The target is the beta-hydroxyacyl-(acyl-carrier-protein) dehydratase FabZ.

Target sequence: MQLEYFQMVDRITDLDVGKRTITVESQVPETSTVFEGHFPGYPLMPGVLLTETMAQTSGWLLIALLKFERMPFLASVKEAKMRDFVKPGELLTINASLVHDGSGFAVTDANVRIGGKLKCNATLTFRHTPFPHPDLRVHMEAMAKRIGFPEQAIAHD

Starting nanobody, numbered sequentially along the chain: EVQLVESGGGLVQPGGSLRLSCAASGRTFRNYDMGWFRQAPGKGRELVASISVGRGSTYYPDSVEGRFTISRDNAKRMVYLQMNSLRAEDTAVYYCAALVQLPFFGFSLYWGQGTQVTVSS

In silico complex, binder last:
């Protein structure tokens, strides 16, 4: 993860288009300027960055279900619950599942776990839009392949 | 904001080689996914190489795989494209691009001005 630059997803470990689920692994860095401010002497992942991690994980699921034809962007977050602290150096498992879709919107449930223990969860709503540029789609497809996105989920037909 | 400046374009014979350079300023380029695109006259831009942030994995389309190599030097804030076994169909303006990830599953692209590569027999 690169916290200062909102790069929250390191690797897709599972993507199931049939079950409409995704699993991501992301390594919390040992050091970050974020931890210098949050909090001195007691470094913790900010809740907003954990929410962003769940949002990006959900976004990768949704763009796969949309076959890269449209781009999801976060419209709202509901019932975000920070249940336990997340510390530097911890390995996160992030799960997201599609709850509902229709009328250009999708709703996901997402959670963050460490060693099976629930750390936080939220319900997220996304709006689907056209890509602003076809070059963005191509670059995002390349990024997806590098983070472990299955080739079948990127297919264009 | 990211500023990108390409260099190293020129005229080369088929089968020849060129090395393109892209200088990034502003943020460190280790925090961006980087790519090289090309645009031939009358055609759209096409991705020819991409490299992830940090030590970054790479991606190449079939048209250039095995001939083109993308690399980065984080200390110099440079991205390179080594082009070997050049063909007439590689003639294009080559653009360096940075993909910047934004909150809420947002993204921005930044482009260089481009550098001309001409492969003529």
């Amino acid at each position: 993860m690169q916290l200062e630059y909102f790069q929250m997803v390191d690797r897709i470990t599972d993507l199931d288009v049939g079950k409409r689920t995704i699993t991501v692994e992301s390594q919390v860095p040992e050091t970050s300027t974020v931890f210098e401010g949050h909090f001195p002497g007691y470094p913790l992942m900010p809740g907003v960055l954990l929410t962003e991690t769940m949002a990006q994980t959900s976004g990768w699921l949704l763009i796969a279900l949309l076959k890269f034809e449209r781009m999801p962007f976060l419209a709202s977050v509901k019932e975000a619950k920070m249940r336990d602290f997340v510390k530097p150096g911890e390995l996160l498992t992030i799960n997201a599942s599609l709850v509902h879709d229709g009328s250009g919107f999708a709703v996901t449930d997402a959670n963050v776990r460490i060693g099976g223990k629930l750390k936080c969860n939220a319900t997220l709503t996304f709006r689907h839009t056209p890509f602003p540029h076809p070059d963005l789609r191509v670059h995002m497809e390349a990024m997806a392949k590098r983070i472990g996105f299955p080739e079948q989920a990127i297919a264009h037909d | 904001e990211v500023q990108l400046v390409e260099s190293g374009g020129g005229l080369v014979q088929p089968g020849g080689s060129l090395r393109l350079s892209c200088a990034a300023s502003g943020r460190t380029f280790r925090n961006y996914d980087m790519g090289w695109f090309r645009q031939a006259p009358g055609k759209g831009r096409e991705l020819v190489a991409s490299i992830s942030v940090g030590r970054g994995s790479t991606y190449y389309p079939d048209s250039v795989e095995g001939r083109f190599t993308i690399s980065r030097d984080n200390a110099k804030r440079m991205v390179y494209l080594q082009m070997n076994s050049l063909r007439a169909e590689d003639t294009a303006v080559y653009y360096c691009a940075a993909l910047v990830q934004l909150p809420f599953f947002g993204f921005s692209l930044y482009w260089g001005q481009g550098t001309q590569v001409t492969v003529s027999s």

All structures and binding effects here are computed rather than measured, and may be mistaken.

## Trial 1: position 103

What does P103Y do in the binder's CDR3, where Pro103 rests against FabZ's Phe6?

It is predicted to diminish binding greatly. No reliable pose emerges, but tyrosine may be too bulky, or the loop may need proline's rigidity.

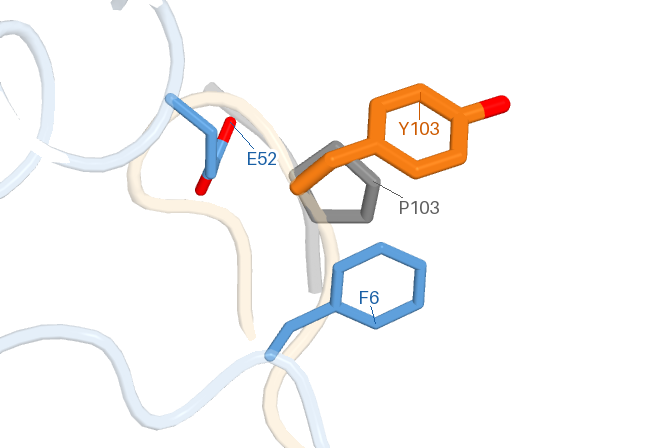
P103Y near target Phe6 and Glu52, with the old side chain gray, the new one orange and target residues blue. Each close-up shows one of several predicted models, with close polar atoms joined by dashes; a bond that most other predictions lack is treated as absent in the text.

## Trial 2: positions 101 and 109

In CDR3, Gln101 touches FabZ's Phe6 and hydrogen-bonds to its Gln56, while Leu109 lies against its helical Asp135, Leu136 and His139. How do Q101A and L109W fare together?

The pair is predicted to diminish binding sharply, leaving the pose uncertain. A lost hydrogen bond or an oversized ring could be responsible.

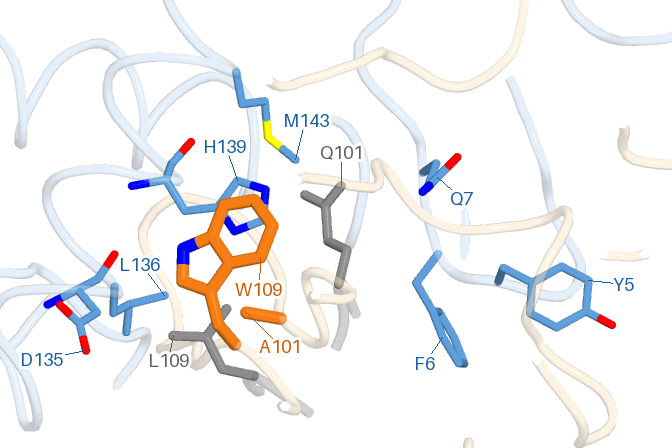
Q101A and L109W, overlaid on the earlier pose, near target Phe6, Leu136 and His139.

## Trial 3: position 109

What if L109R alone puts a charge where leucine meets FabZ's Asp135, Leu136 and His139?

Predicted binding is plainly diminished. Arginine could in principle pair with the aspartate, but there is no dependable pose to explain the loss.

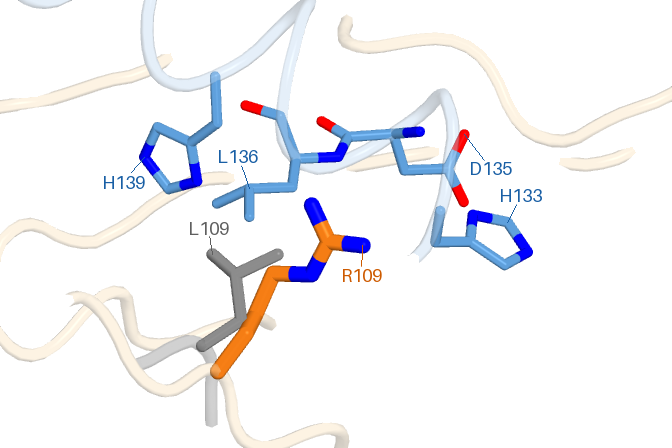
L109R with target His133, Asp135, Leu136 and His139.

## Trial 4: position 53

Val53 in CDR2 touches FabZ's Gln7. Does the polar replacement V53S matter?

Predicted binding stays about level, and the starting design is kept. Ser53 hydrogen-bonds to FabZ's Gln2 and Gln7, and the binder's Thr28 and Asn31 gain contacts with its Tyr5. Such bonds may merely replace those made with water.

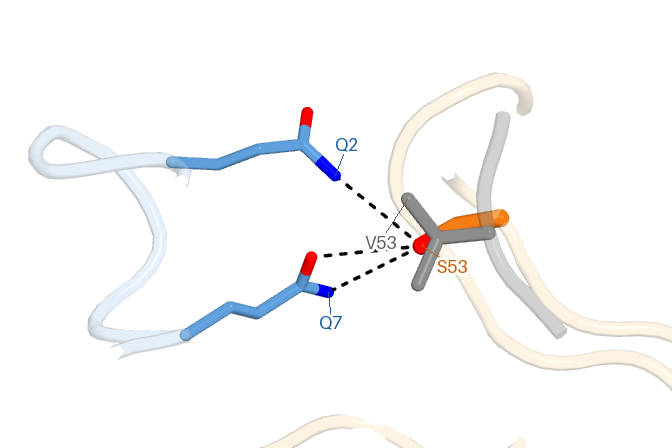
V53S beside target Gln2 and Gln7.

## Trial 5: position 52

What happens when S52G removes a CDR2 side chain that leans on FabZ's Arg146?

This is predicted to boost binding greatly, making it the best design so far. Gly52 only grazes Arg146, so the benefit may come from relieved crowding or a freer backbone.

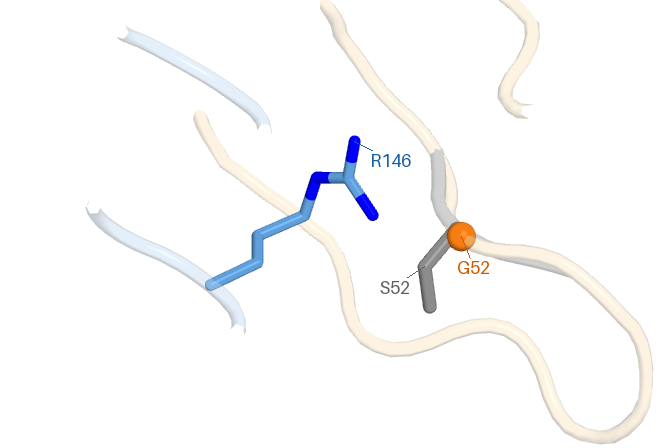
S52G next to target Arg146.

## Trial 6: positions 50 and 107

Ser50 in CDR2 hydrogen-bonds to FabZ's Arg146, and Phe107 in CDR3 nestles against its Trp60, Met140 and Met143. What follows from S50A with F107M?

A large drop in binding is predicted. Ala50 loses the hydrogen bond, although the binder's Ser57 gains one to the Arg146 backbone. Met107 shifts to FabZ's Met71, Leu136 and Met140. Either the missing hydroxyl or the missing ring could be costly.

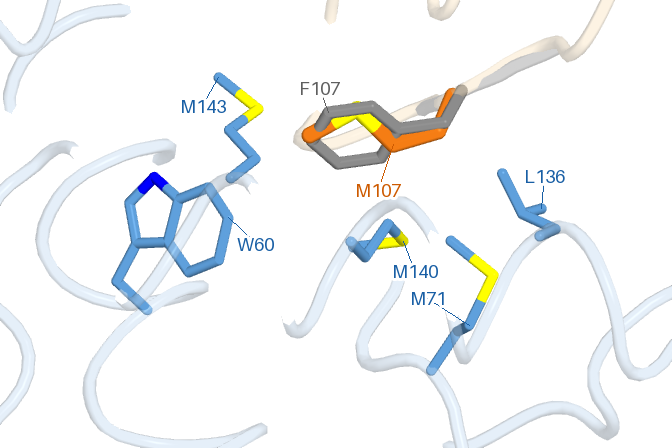
F107M among target Trp60, Met71, Leu136, Met140 and Met143.

## Trial 7: positions 57 and 104

Ser57 in CDR2 touches FabZ's Arg146. Phe104 in CDR3 rests on its Leu74 and hydrogen-bonds through the backbone to its Glu52 and Leu74. What do S57T and F104G change?

Predicted binding hardly moves, and neither is kept. Thr57 still meets Arg146 and Gly104 retains the backbone bonds, suggesting that the ring is dispensable.

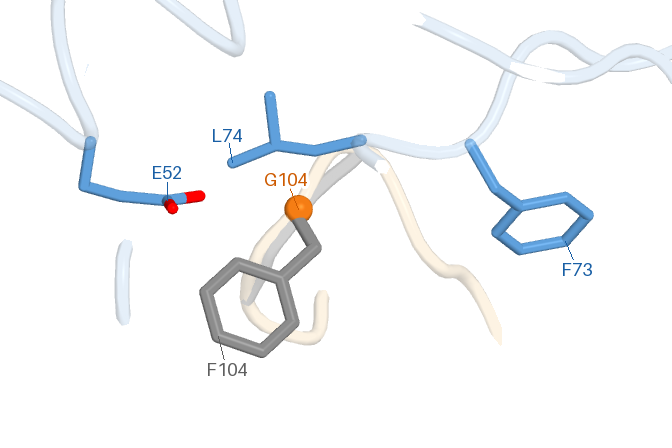
F104G with target Glu52, Phe73 and Leu74.

## Trial 8: CDR1 and CDR3

In CDR1, Asn31 touches FabZ's Tyr5 and bonds through its backbone to target Gln7, while Gly35 skims target His139. In CDR3, Leu102 brushes FabZ's Glu52 and Gln56, and Pro103 meets its Phe6. How do N31S, G35A, L102I and P103V perform?

Together they are predicted to diminish binding heavily. Ser31 loses the backbone bond and Ile102 remains peripheral, while Ala35 presses on His139 and Val103 reaches Phe6 and Glu52. Losing proline may again matter, but it is not isolated.

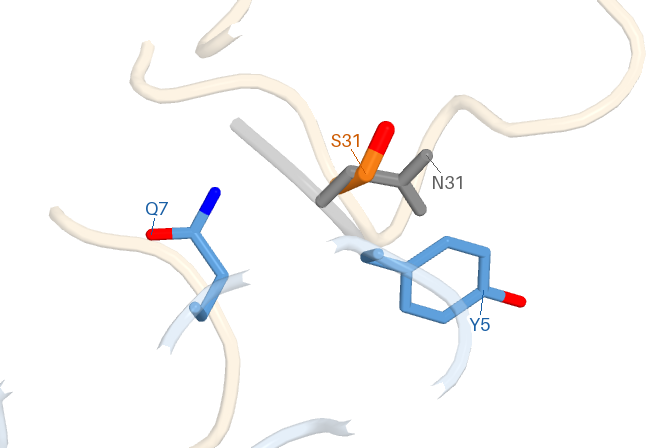
N31S near target Tyr5 and Gln7.

## Trial 9: positions 33, 54, 105 and 109

The binder's Asp33 forms a salt bridge with FabZ's Arg146, Gly54 grazes its Gln2, and Leu109 touches its Asp135, Leu136 and His139. Phe105 sits among target Gln56, Gly59, Trp60, Ile63, Pro72 and Met140. What comes of D33E, G54A, F105V and L109D?

Binding is predicted to be greatly diminished, with no trustworthy pose. Valine may underfill the largely hydrophobic pocket, and Asp109 may repel FabZ's Asp135.

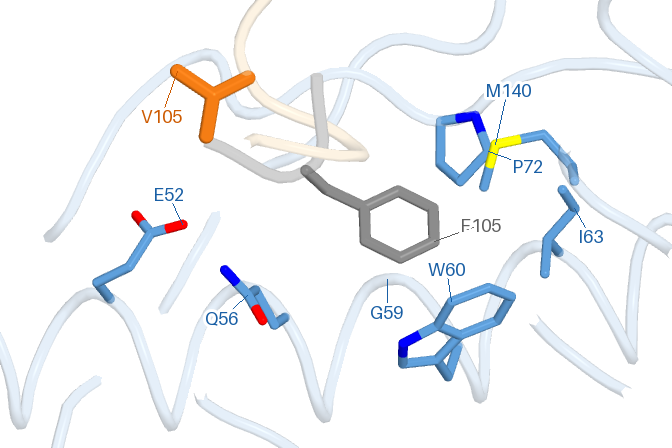
F105V with target Gln56, Trp60, Ile63, Pro72 and Met140.

## Trial 10: CDR2 and CDR3

The binder's Gly52 skims FabZ's Arg146, Val53 touches its Gln7, Gln101 bonds to its Gln56, and Phe104 lies along its Leu74. What about G52S, V53G, Q101A and F104G?

The set is predicted to diminish binding plainly. Gly104 keeps its backbone bonds, but Gly53 leaves Gln7 and Ala101 loses the bond to Gln56. Undoing the earlier gain at position 52 probably contributes.

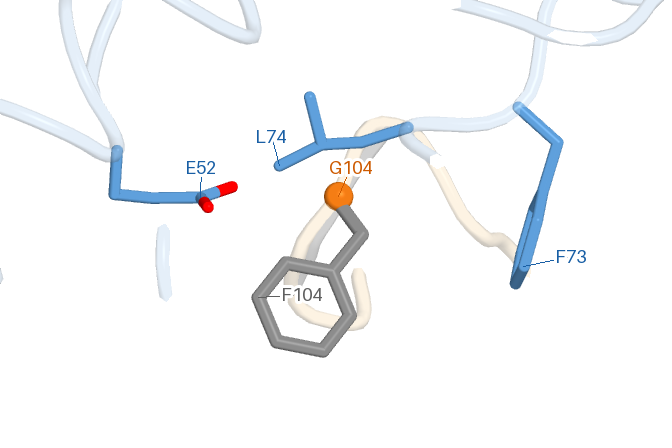
F104G alongside target Glu52, Phe73 and Leu74.

## Trial 11: CDR1 and CDR2

The binder's Ser50 and Ser57 contact FabZ's Arg146, Asn31 meets its Tyr5 and Gln7, and Gly54 brushes its Gln2. How do N31E, S50D, G54L and S57R play out?

They are predicted to diminish binding steeply, even though Asp50 forms a salt bridge with Arg146 and a hydrogen bond with target His139. Glu31 loses the backbone bond to Gln7, Leu54 makes little contact, and Arg57 lies against Arg146, where like charges may repel.

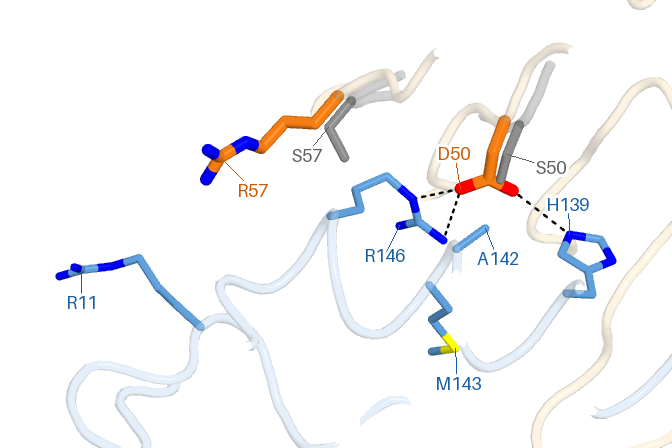
S50D and S57R around target His139, Ala142, Met143 and Arg146.

## Trial 12: positions 59 and 104

Tyr59 in CDR2 covers FabZ's Ala142, Lys145 and Arg146, hydrogen-bonding to the lysine, while Phe104 rests on its Leu74. What do Y59D and F104N bring?

A clear boost in binding is predicted, and this becomes the best design so far. Asn104 preserves the backbone bonds and touches FabZ's Phe73 as well as Leu74. Asp59 makes only faint contact, though its charge may suit the nearby lysine and arginine. Neither replacement can be credited alone.

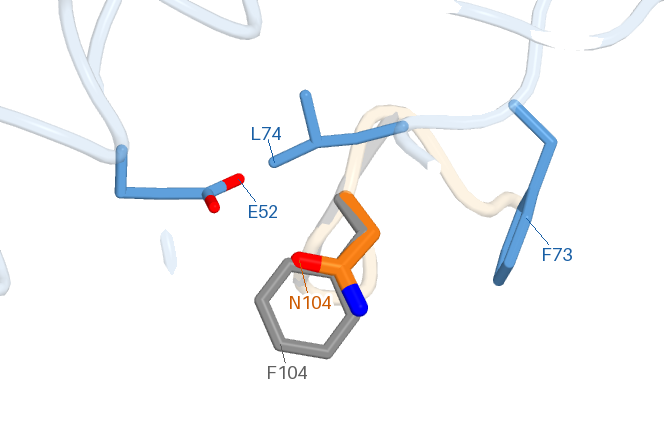
F104N with target Glu52, Phe73 and Leu74.

## Trial 13: positions 52 and 59

The binder's Gly52 and Asp59 both just reach FabZ's Arg146, and Asp59 also skims its Lys145. What if G52S and D59Y restore the starting residues?

Predicted binding is greatly diminished. Tyr59 regains its old contacts and Ser52 leans on Arg146 again. The serine is a likely contributor, given trial 5.

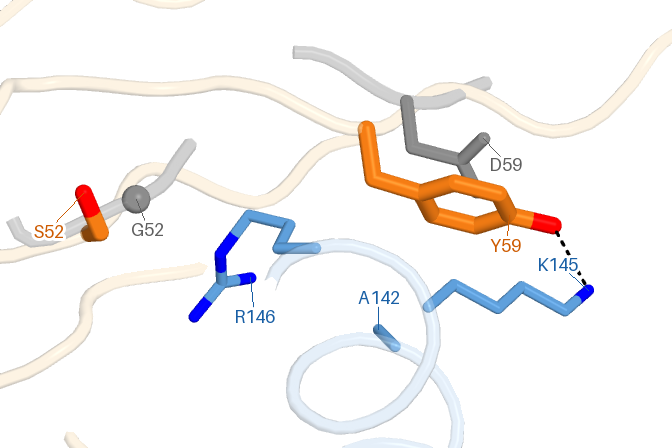
D59Y and G52S near target Ala142, Lys145 and Arg146.

## Trial 14: positions 30 and 109

Arg30 in CDR1 brushes FabZ's Gln2, and Leu109 still meets its Asp135, Leu136 and His139. How does R30S combine with L109R?

The combination is predicted to diminish binding severely. The pose is too uncertain to show why.

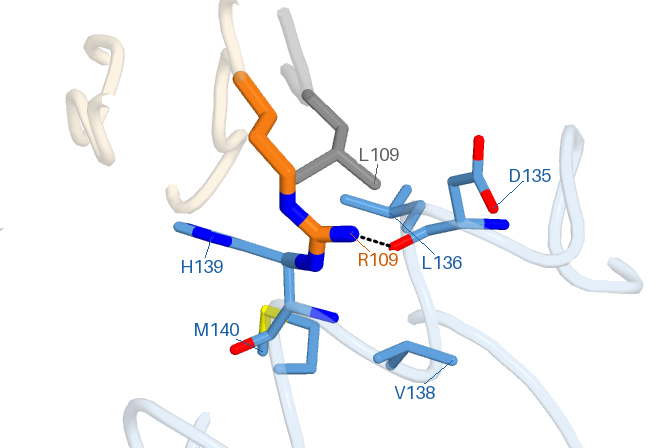
L109R near target Asp135, Leu136, Val138, His139 and Met140.

## Trial 15: positions 30, 53, 101 and 105

The binder's Arg30 and Val53 skim FabZ's Gln2, Gln101 bonds to its Gln56, and Phe105 fills the pocket by its Trp60 and Ile63. What results from R30L, V53E, Q101K and F105Y?

Predicted binding falls far, and no convincing pose remains. Burying a hydroxyl at 105 or a charge at 101 may be unfavorable.

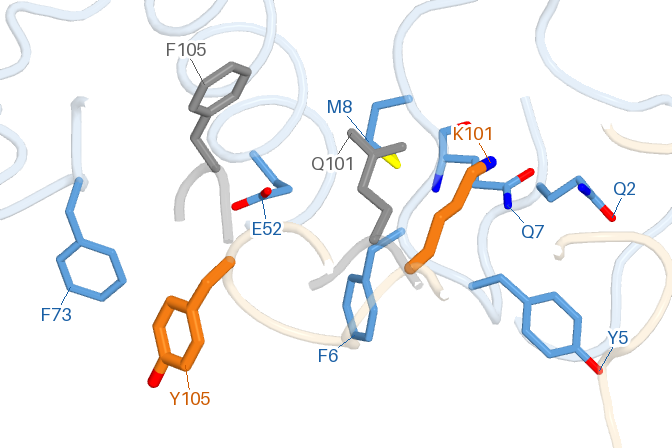
F105Y and Q101K, overlaid on the earlier pose, with target Phe6, Gln7, Glu52 and Phe73.

## Trial 16: positions 53, 59, 104 and 109

The binder's Val53 grazes FabZ's Gln2 and Gln7, and Asp59 its Lys145 and Arg146. Asn104 lies along target Phe73 and Leu74, and Leu109 against target Asp135, Leu136 and His139. What do V53G, D59Y, N104G and L109R do?

They are predicted to boost binding plainly, and all carry into the best design so far. Arg109 keeps leucine's contacts, reaches FabZ's His133 and forms a salt bridge with Asp135. Tyr59 hydrogen-bonds to target Glu151, Gly104 holds the backbone bonds, and Gly53 stays peripheral. Given L109R's earlier showings, its fit probably depends on the accompanying residues.

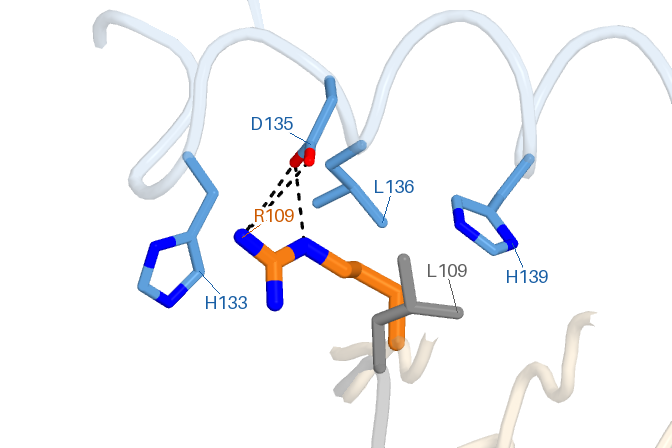
L109R among target His133, Asp135, Leu136 and His139.

## Trial 17: position 52

What is the effect of G52A, adding a methyl group where the binder only grazes FabZ's Arg146?

It is predicted to diminish binding greatly. Ala52 presses on Arg146, and the binder's Ser57 loses its hydrogen bond to that residue. As with serine, even a small side chain seems to get in the way.

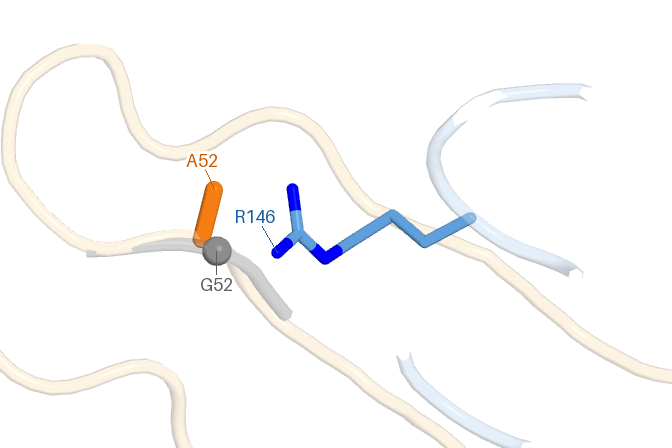
G52A beside target Arg146.

## Trial 18: position 33

Asp33 in CDR1 touches FabZ's Met143 and pairs with its Arg146. Does removing the charge with D33Q matter?

Predicted binding is essentially unchanged, and Asp33 stays. Gln33 still touches Met143 and hydrogen-bonds to Arg146, so a neutral partner appears sufficient.

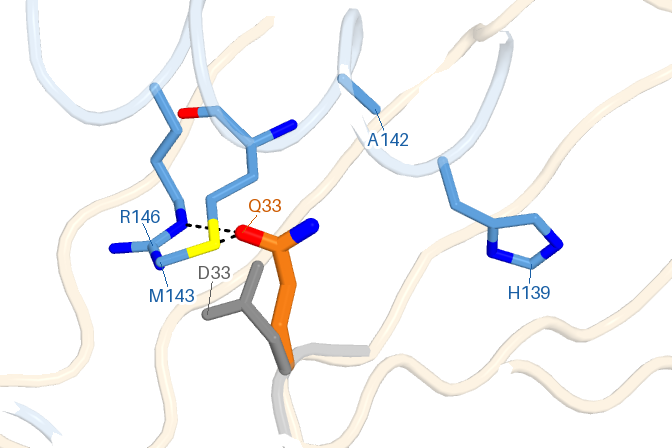
D33Q with target His139, Ala142, Met143 and Arg146.

## What FabZ wants from a binder

The best design overall comes from trial 16. It carries S52G, V53G, F104G and L109R, has a confidently modelled interface, and is predicted to bind far better than the start.

Final sequence: EVQLVESGGGLVQPGGSLRLSCAASGRTFRNYDMGWFRQAPGKGRELVASIGGGRGSTYYPDSVEGRFTISRDNAKRMVYLQMNSLRAEDTAVYYCAALVQLPGFGFSRYWGQGTQVTVSS

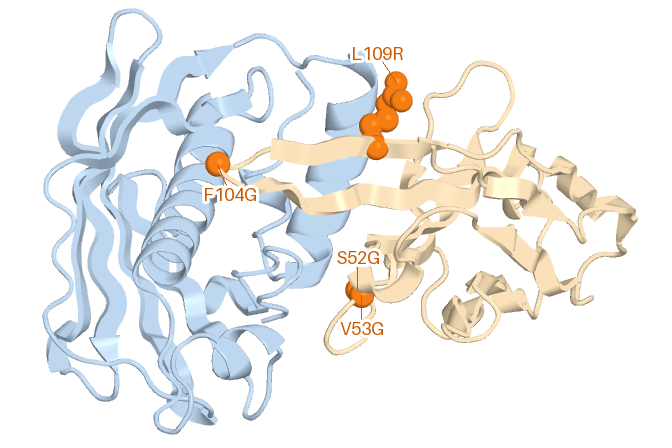
The final complex, with FabZ pale blue, the binder pale orange and side chains that differ from the start as orange spheres.

Around FabZ's Arg146, the predictions favor glycine at binder position 52, the clearest single lesson, and a hydrogen-bond acceptor such as aspartate or glutamine at 33.

In CDR3, they favor Pro103 against target Phe6 and backbone bonds from position 104 to target Glu52 and Leu74, which need no side chain. Phe105 and Phe107 cover the hydrophobic surface around target Trp60, Met71 and Met140. Keeping them, along with Gln101 and Ser50, looks prudent, although all were changed only in combinations. Position 109 suits leucine or, in the final context, arginine facing target Asp135.

The predictions argue against alanine or serine at 52, tyrosine at 103, and assuming that an extra hydrogen bond or salt bridge will improve a design.